Antibody mutations at the surface of ribosome-binding factor A

The antibody Fv studied here covers a stretch of beta sheet on bacterial ribosome-binding factor A, along with neighboring loops and helices, where charged side chains mingle with hydrophobic ones. All structures and binding effects are computed estimates that await experimental testing.

Target sequence: MGMTQAEALAERLKQEAKRLYAPVLIRVSLEAYPNDDGADIYIYAPKKFSDMLLSKLKIAREQFLKTAKVDKDKLRIFMEDAENMSPELKERLMAEQPKE

Starting antibody: VH: QVQLVQSGAEVKKPGSSVKVSCKASGGTFSSSLFSWVRQAPGQGLEWMGWIIPILGTTNYAQKFQGRVIITADESSNTAYMELNSLKSEDTAVYYCAKGYYNPRKNRYLLDLPPLDIWGQGTMVTVSS VL: DIVLTQTPLSLPVSLGDQASISCRSSQSLSGYNSAGLPHWYLQKPGQSPKLLIYKISRRASGVPDRFSGSGSGTDFTLKISRVEAEDLGVYFCSQVNLDGRFTFGAGTKLELK

A model of the two together, with the target as the first chain:
Amino acid sequence: MGMTQAEALAERLKQEAKRLYAPVLIRVSLEAYPNDDGADIYIYAPKKFSDMLLSKLKIAREQFLKTAKVDKDKLRIFMEDAENMSPELKERLMAEQPKE
Amino acid sequence: QVQLVQSGAEVKKPGSSVKVSCKASGGTFSSSLFSWVRQAPGQGLEWMGWIIPILGTTNYAQKFQGRVIITADESSNTAYMELNSLKSEDTAVYYCAKGYYNPRKNRYLLDLPPLDIWGQGTMVTVSS
Amino acid sequence: DIVLTQTPLSLPVSLGDQASISCRSSQSLSGYNSAGLPHWYLQKPGQSPKLLIYKISRRASGVPDRFSGSGSGTDFTLKISRVEAEDLGVYFCSQVNLDGRFTFGAGTKLELK
């Protein structure tokens, strides 16, 4: 079973976020219901980068949605201050990132 | 169509135990998180615990830890909740409910599903 | 532990009214370690609860578009644009912690004046 369109777009946004701010931590939550297509992308970065990063990612999402013809509501971006993460969440996301 | 059918009402004495069954039909039992939620008369919803059969893992609310046992039998597509050392305040309707769980989509403890299918409820009355 | 506080506890309405129900969490749901954004359930009189809205604003299958959810951080809202008789009942918000524990708000009873 292959990757859904929303999942593929979420991965592209994840790659773009890492390109814009390499230390970023990212959580992707896929739509739970069978046959539904959607993804929520949580971007964890220092507060001082939040506005710039969110602005650029919204532009990238707009372009990705146009080329994929997927509804805007299917791909949601949540910008979060990394300093407000619980230690448990931060540890889990860092363990899933490739080491530099 | 997915349905959850629970065992019938029970009347129990204080200090005894109850085991409520929840049979799933019309769906994939292994692609599920099964949760137990109770509701005392005139009260709100109180989460008790869940099981994820494909992982073989359970999680219990702190209030029920040590008194509740949640199990699953994949051969019969049935989840069970056993509550021990019953007290009169345990009088409630006990619901089983499920959410879709697929390890490819649902990362354990990061992506737990909402409860989209509910059983009809089982009234358990604890009286002397 | 995350506590969900619903207001109002009782919401009397006339059919056709707009209704708004609030759910406030004791900690930010998007930034803390929540496994999920909040969900909304409706329990009609004499029935089991049913999923209405999940992850703030996504409607469950078969839920009419007069239901909408919004919010962020600690403040979340369920709105009904025009209340119908089948909308009467108790609305519960819910969330799941990173340790996998579910919590429910106390409920908001939507009832006729």

Numbering runs sequentially along each chain. Antibody residues are marked heavy or light, and the others belong to the target. The baseline is the best design so far.

1. Does light p.Leu98Ser, in CDR-L3, give the target a stronger partner than the starting antibody? Result: Yes, a stronger partner is predicted, and it becomes the baseline. The leucine rests against Glu88 and Leu89, whereas serine makes no lasting contact. Heavy Arg107 and heavy Tyr108 gain contacts with Arg92, so the smaller side chain may let CDR-H3 settle against that helix.

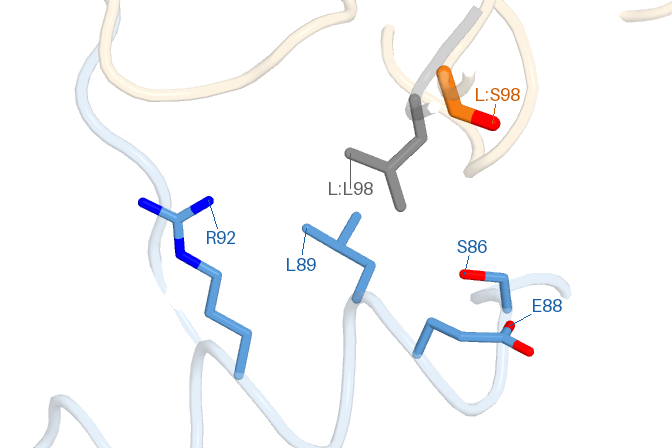
Light p.Leu98Ser near Glu88, Leu89 and Arg92, with the old side chain gray, the new one orange and target residues blue. Each close-up shows one of several predicted models, with close polar atoms joined by dashes; the text follows the consensus of the predictions, so the two can differ.

2. Does the heavy p.Lys105Arg variant, altered in CDR-H3, lose or gain affinity? Result: It loses predicted affinity, and the baseline stands. Lysine lies against Leu30 and Ala32. Arginine keeps Leu30, forms a salt bridge with Glu7 and hydrogen-bonds to the Glu31 backbone. However, light Lys55 loses its bridge to Glu31 and light Leu37 leaves Tyr42, which may outweigh those gains.

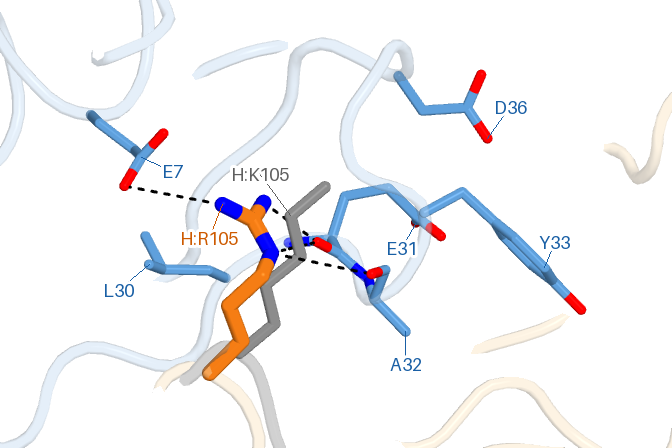
Heavy p.Lys105Arg with target Glu7, Leu30, Glu31 and Ala32.

3. Is it true that heavy p.Tyr100Glu, in CDR-H3, leaves binding unaffected? Result: No, computed binding drops sharply, and the mutation is discarded. Tyrosine covers the loop residues Ala32, Tyr33 and Pro34. The variant cannot be placed reliably on the target, perhaps because a charged carboxylate is a poor substitute for a ring on this largely nonpolar patch.

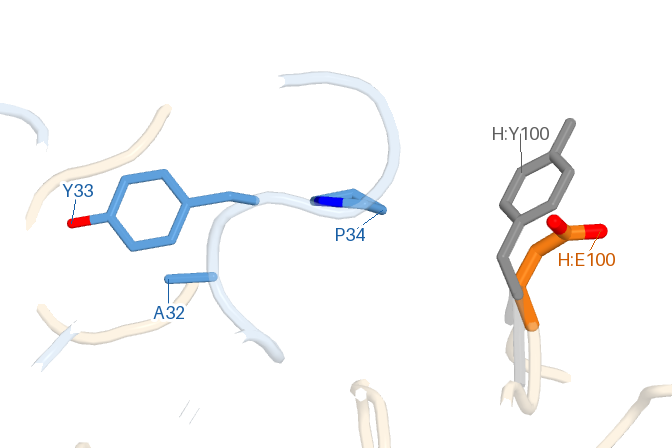
Heavy p.Tyr100Glu with target Ala32, Tyr33 and Pro34.

4. With heavy p.Asp111Gln in CDR-H3, does the antibody bind less or more avidly? Result: Far less avidly, by prediction, so the baseline holds. Aspartate forms a salt bridge with Arg27 and a hydrogen bond with Ser29 on a target strand. No dependable structure emerges with glutamine, which is longer and neutral and presumably cannot reproduce that pairing.

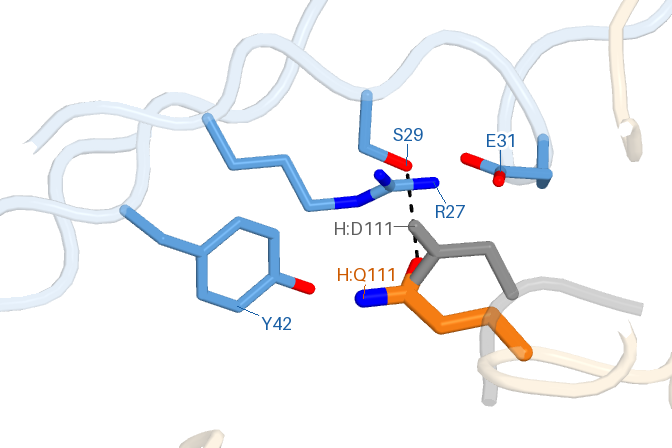
Heavy p.Asp111Gln with target Arg27, Ser29, Glu31 and Tyr42.

5. Should I expect heavy p.Arg104Glu, light p.Ser30Glu and light p.Tyr54Val together to boost binding? Result: No, expect a steep decline, and none is kept. The charge reversal in CDR-H3 removes a salt bridge to Glu7, and the CDR-L1 glutamate finds no steady partner. In the framework, valine only grazes Glu31, where tyrosine lies against Glu31 and Tyr33 and hydrogen-bonds to Asp36. The individual costs cannot be separated.

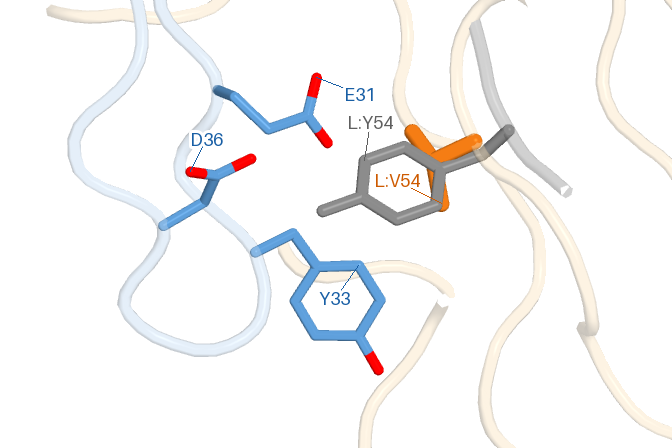
Light p.Tyr54Val with target Glu31, Tyr33 and Asp36.

6. Could you check whether heavy p.Arg104Asp, heavy p.Pro113Tyr and light p.Asn33Ile make a stronger partner? Result: No, the modelled partner is much weaker and is set aside. The tyrosine reaches Tyr33, and the CDR-L1 isoleucine nestles against Met85, Ser86 and Leu89, both replacing marginal contacts. But aspartate forfeits the Glu7 bridge and heavy Asp111 loses its bond to Ser29, suggesting that the added packing cannot repay the polar losses.

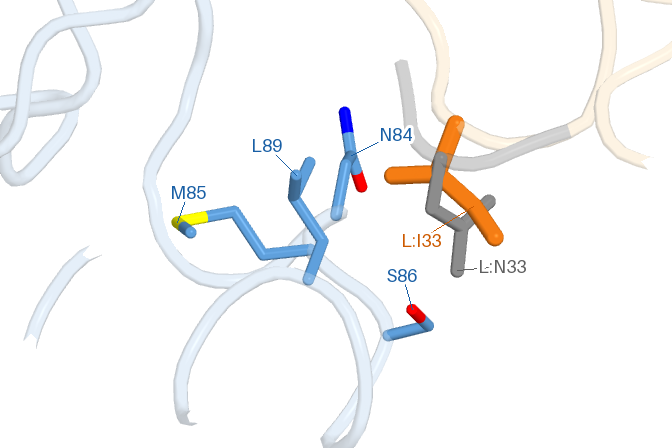
Light p.Asn33Ile with target Asn84, Met85, Ser86 and Leu89.

7. Does heavy p.Asp111Thr lose or gain affinity relative to the baseline? Result: It loses a great deal of computed affinity, so aspartate stays. Threonine holds neither Arg27 nor Ser29, and heavy Arg107 lets go of Arg92 and Glu96. With both neutral replacements faring badly, the negative charge seems important here.

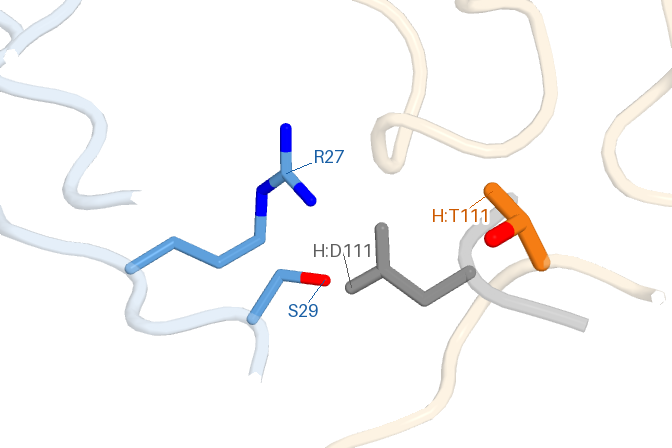
Heavy p.Asp111Thr with target Arg27 and Ser29.

8. Would heavy p.Asn106Glu, light p.Gly31Thr and light p.Tyr54Ile leave binding unaffected? Result: No, predicted binding falls steeply, and all three are dropped. The asparagine and glycine only skim the target, while the tyrosine hydrogen-bonds to Asp36. Losing that tyrosine is a plausible cause, shared with variant 5, but the mutations come together and yield no trustworthy binding geometry.

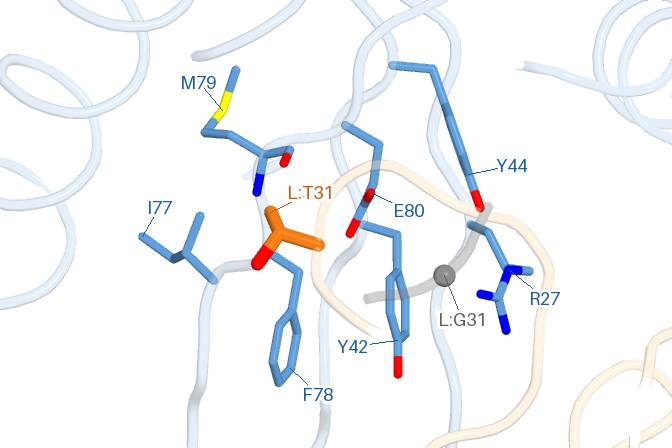
Light p.Gly31Thr, with the variant overlaid on the earlier design's pose, near target Arg27, Tyr44 and Glu80.

9. Does light p.Leu29Tyr, in CDR-L1, make the antibody bind less or more avidly? Result: More avidly in the model, making this the new baseline. Neither side chain touches the target consistently. Heavy Asp111 gains packing against Ser29, while light Tyr32 loses packing against Asn84. These contacts do not explain the gain, which may reflect a change in loop shape.

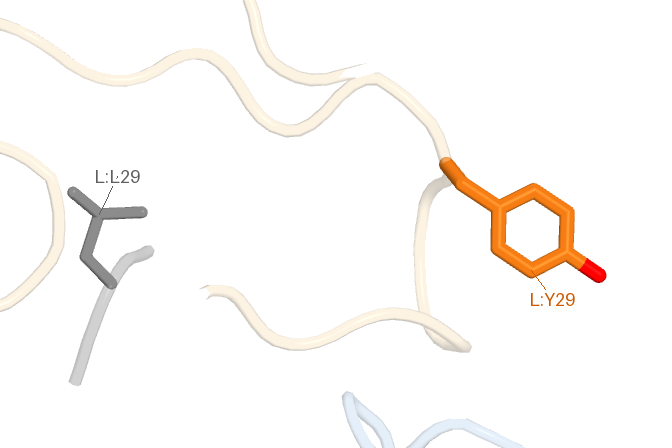
Light p.Leu29Tyr, with the old antibody overlaid on the new pose and no target residue close enough to draw.

10. Should I expect a boost from heavy p.Lys105Arg, heavy p.Leu110Met and heavy p.Asp116Trp, all in CDR-H3? Result: Yes, a boost is predicted, and all three enter the baseline. Arginine adds a Glu7 salt bridge, contact with Met1 and a bond to the Glu31 backbone. Methionine keeps leucine's contact with Arg27 and also reaches Leu89. Tryptophan lies against Tyr33 without aspartate's hydrogen bond. Since the arginine alone fares worse in variant 2, its companions or the changed baseline probably matter, but no single mutation earns the credit.

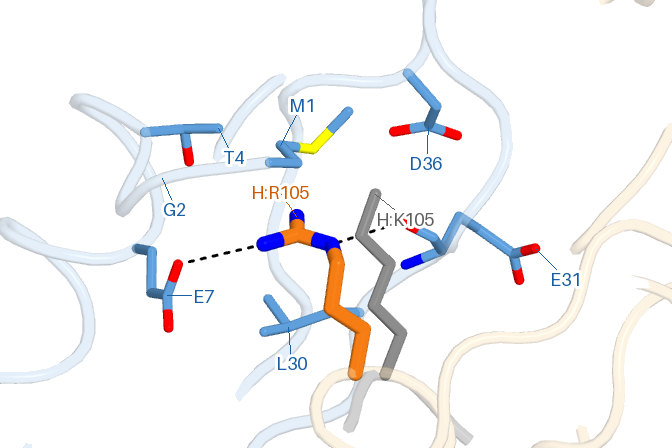
Heavy p.Lys105Arg with target Met1, Glu7, Leu30 and Glu31.

11. Does heavy p.Pro114Gly, in CDR-H3, give the target a stronger partner? Result: No, a roughly equivalent one is predicted, and proline stays. Proline only brushes Glu31 and glycine makes no stable contact, so this side chain probably contributes little.

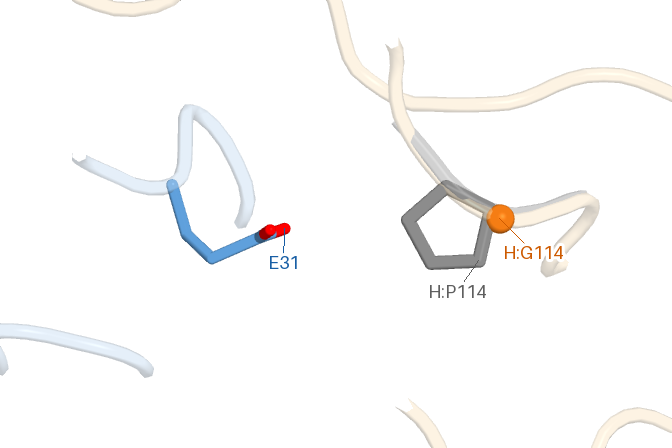
Heavy p.Pro114Gly with target Glu31.

12. Could you tell me whether heavy p.Asn106Lys, in CDR-H3, loses or gains affinity? Result: It loses modelled affinity and is not adopted. Asparagine sits loosely beside Leu30, Glu31 and Ala32, whereas lysine bridges to Glu96 on a helix. Heavy Arg105 gains a salt bridge to Glu31 but loses that residue's backbone and Met1, so the new pairing may pull the loop from a better arrangement.

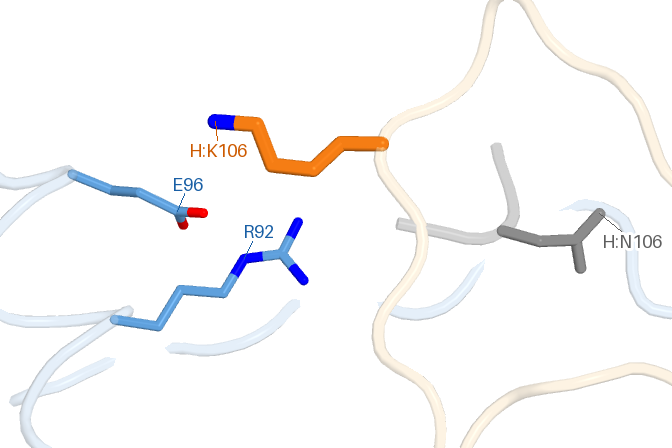
Heavy p.Asn106Lys, with the old antibody overlaid on the new pose, near target Arg92 and Glu96.

13. Is it true that heavy p.Arg105Glu leaves binding unaffected? Result: No, computed binding plunges, and arginine is retained. Glutamate keeps Leu30 but gives up Met1, Glu7 and Glu31, and heavy Asp111 loses its hydrogen bond to Ser29. Repulsion from the two target glutamates is a likely reason.

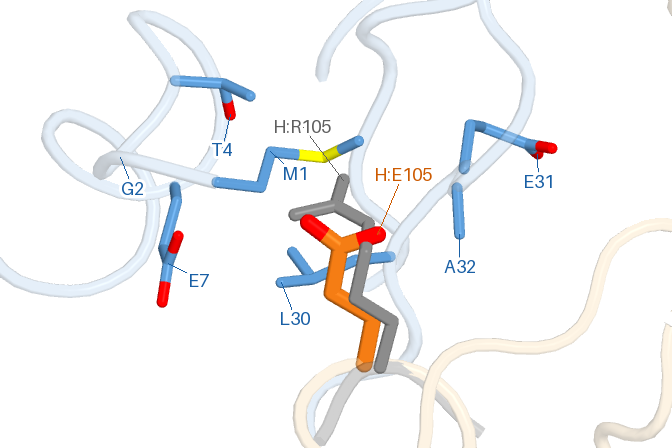
Heavy p.Arg105Glu with target Met1, Glu7, Leu30 and Glu31.

14. Does the light p.Leu37Phe variant, altered in CDR-L1, bind less or more avidly? Result: About equally avidly, by prediction, so leucine remains. Both side chains lean on Phe78, and phenylalanine also meets Tyr42. This aromatic patch of sheet appears to accept either hydrophobic residue without rewarding the extra contact.

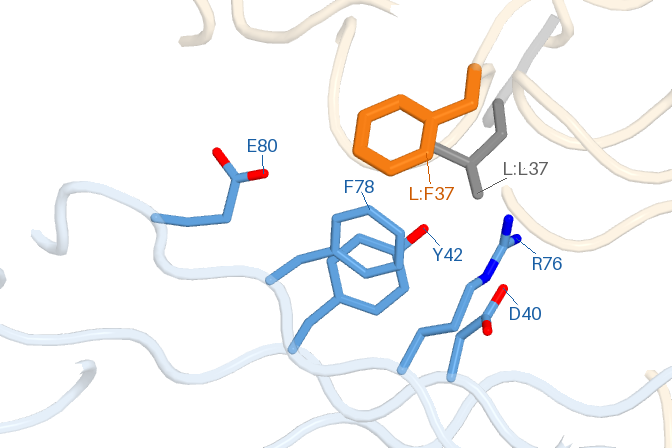
Light p.Leu37Phe with target Tyr42 and Phe78.

15. Should I expect heavy p.Arg107Leu, heavy p.Trp116Asp and light p.Asn33Phe to boost binding? Result: No, expect a large decline, leaving the baseline unchanged. Leucine preserves the backbone hydrogen bond to Arg92 but cannot bridge to Glu96. Aspartate still touches Tyr33, while phenylalanine loses asparagine's packing and backbone pairing with Asn84. The lost polar links may be responsible, though no mutation is tested alone.

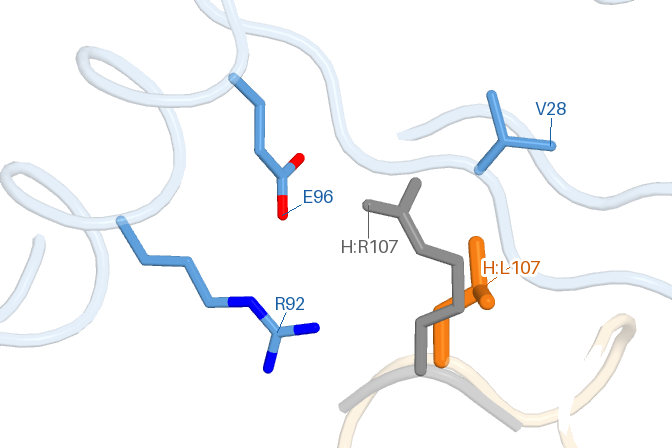
Heavy p.Arg107Leu with target Val28, Arg92 and Glu96.

The best design overall is variant 10, predicted to bind far better than the start, with a confidently modelled interface. It carries light p.Leu29Tyr and p.Leu98Ser, plus heavy p.Lys105Arg, p.Leu110Met and p.Asp116Trp.

Final antibody: VH: QVQLVQSGAEVKKPGSSVKVSCKASGGTFSSSLFSWVRQAPGQGLEWMGWIIPILGTTNYAQKFQGRVIITADESSNTAYMELNSLKSEDTAVYYCAKGYYNPRRNRYLMDLPPLWIWGQGTMVTVSS VL: DIVLTQTPLSLPVSLGDQASISCRSSQSYSGYNSAGLPHWYLQKPGQSPKLLIYKISRRASGVPDRFSGSGSGTDFTLKISRVEAEDLGVYFCSQVNSDGRFTFGAGTKLELK

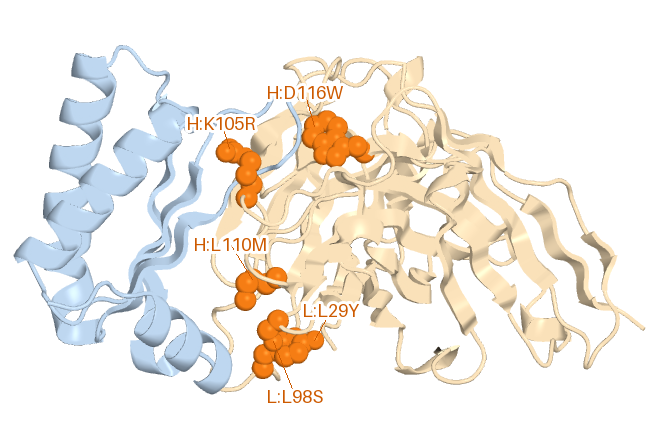
The final complex, with the target pale blue, the antibody pale orange and side chains that differ from the start as orange spheres.

The predictions favor a CDR-H3 with an aromatic ring at heavy 100 over Ala32 to Pro34, an aspartate at heavy 111 facing Arg27 and Ser29, and a positive side chain at heavy 105 near Glu7. With less direct support, they favor heavy Arg107 and heavy Tyr108 along the helix bearing Arg92 and Glu96, and nonpolar packing from heavy Met110 and heavy Trp116.

On the light chain, the favored design pairs light Asn33 with Asn84, light Tyr54 with Asp36, and light Lys55 and light Arg58 with the acidic patch around Asp40. It prefers serine to leucine at light 98 and tyrosine to leucine at light 29, and accepts leucine or phenylalanine at light 37. The predictions argue against acids at heavy 100 or 105, against neutralizing heavy 111, and against adding a contact at the expense of its neighbors' bonds.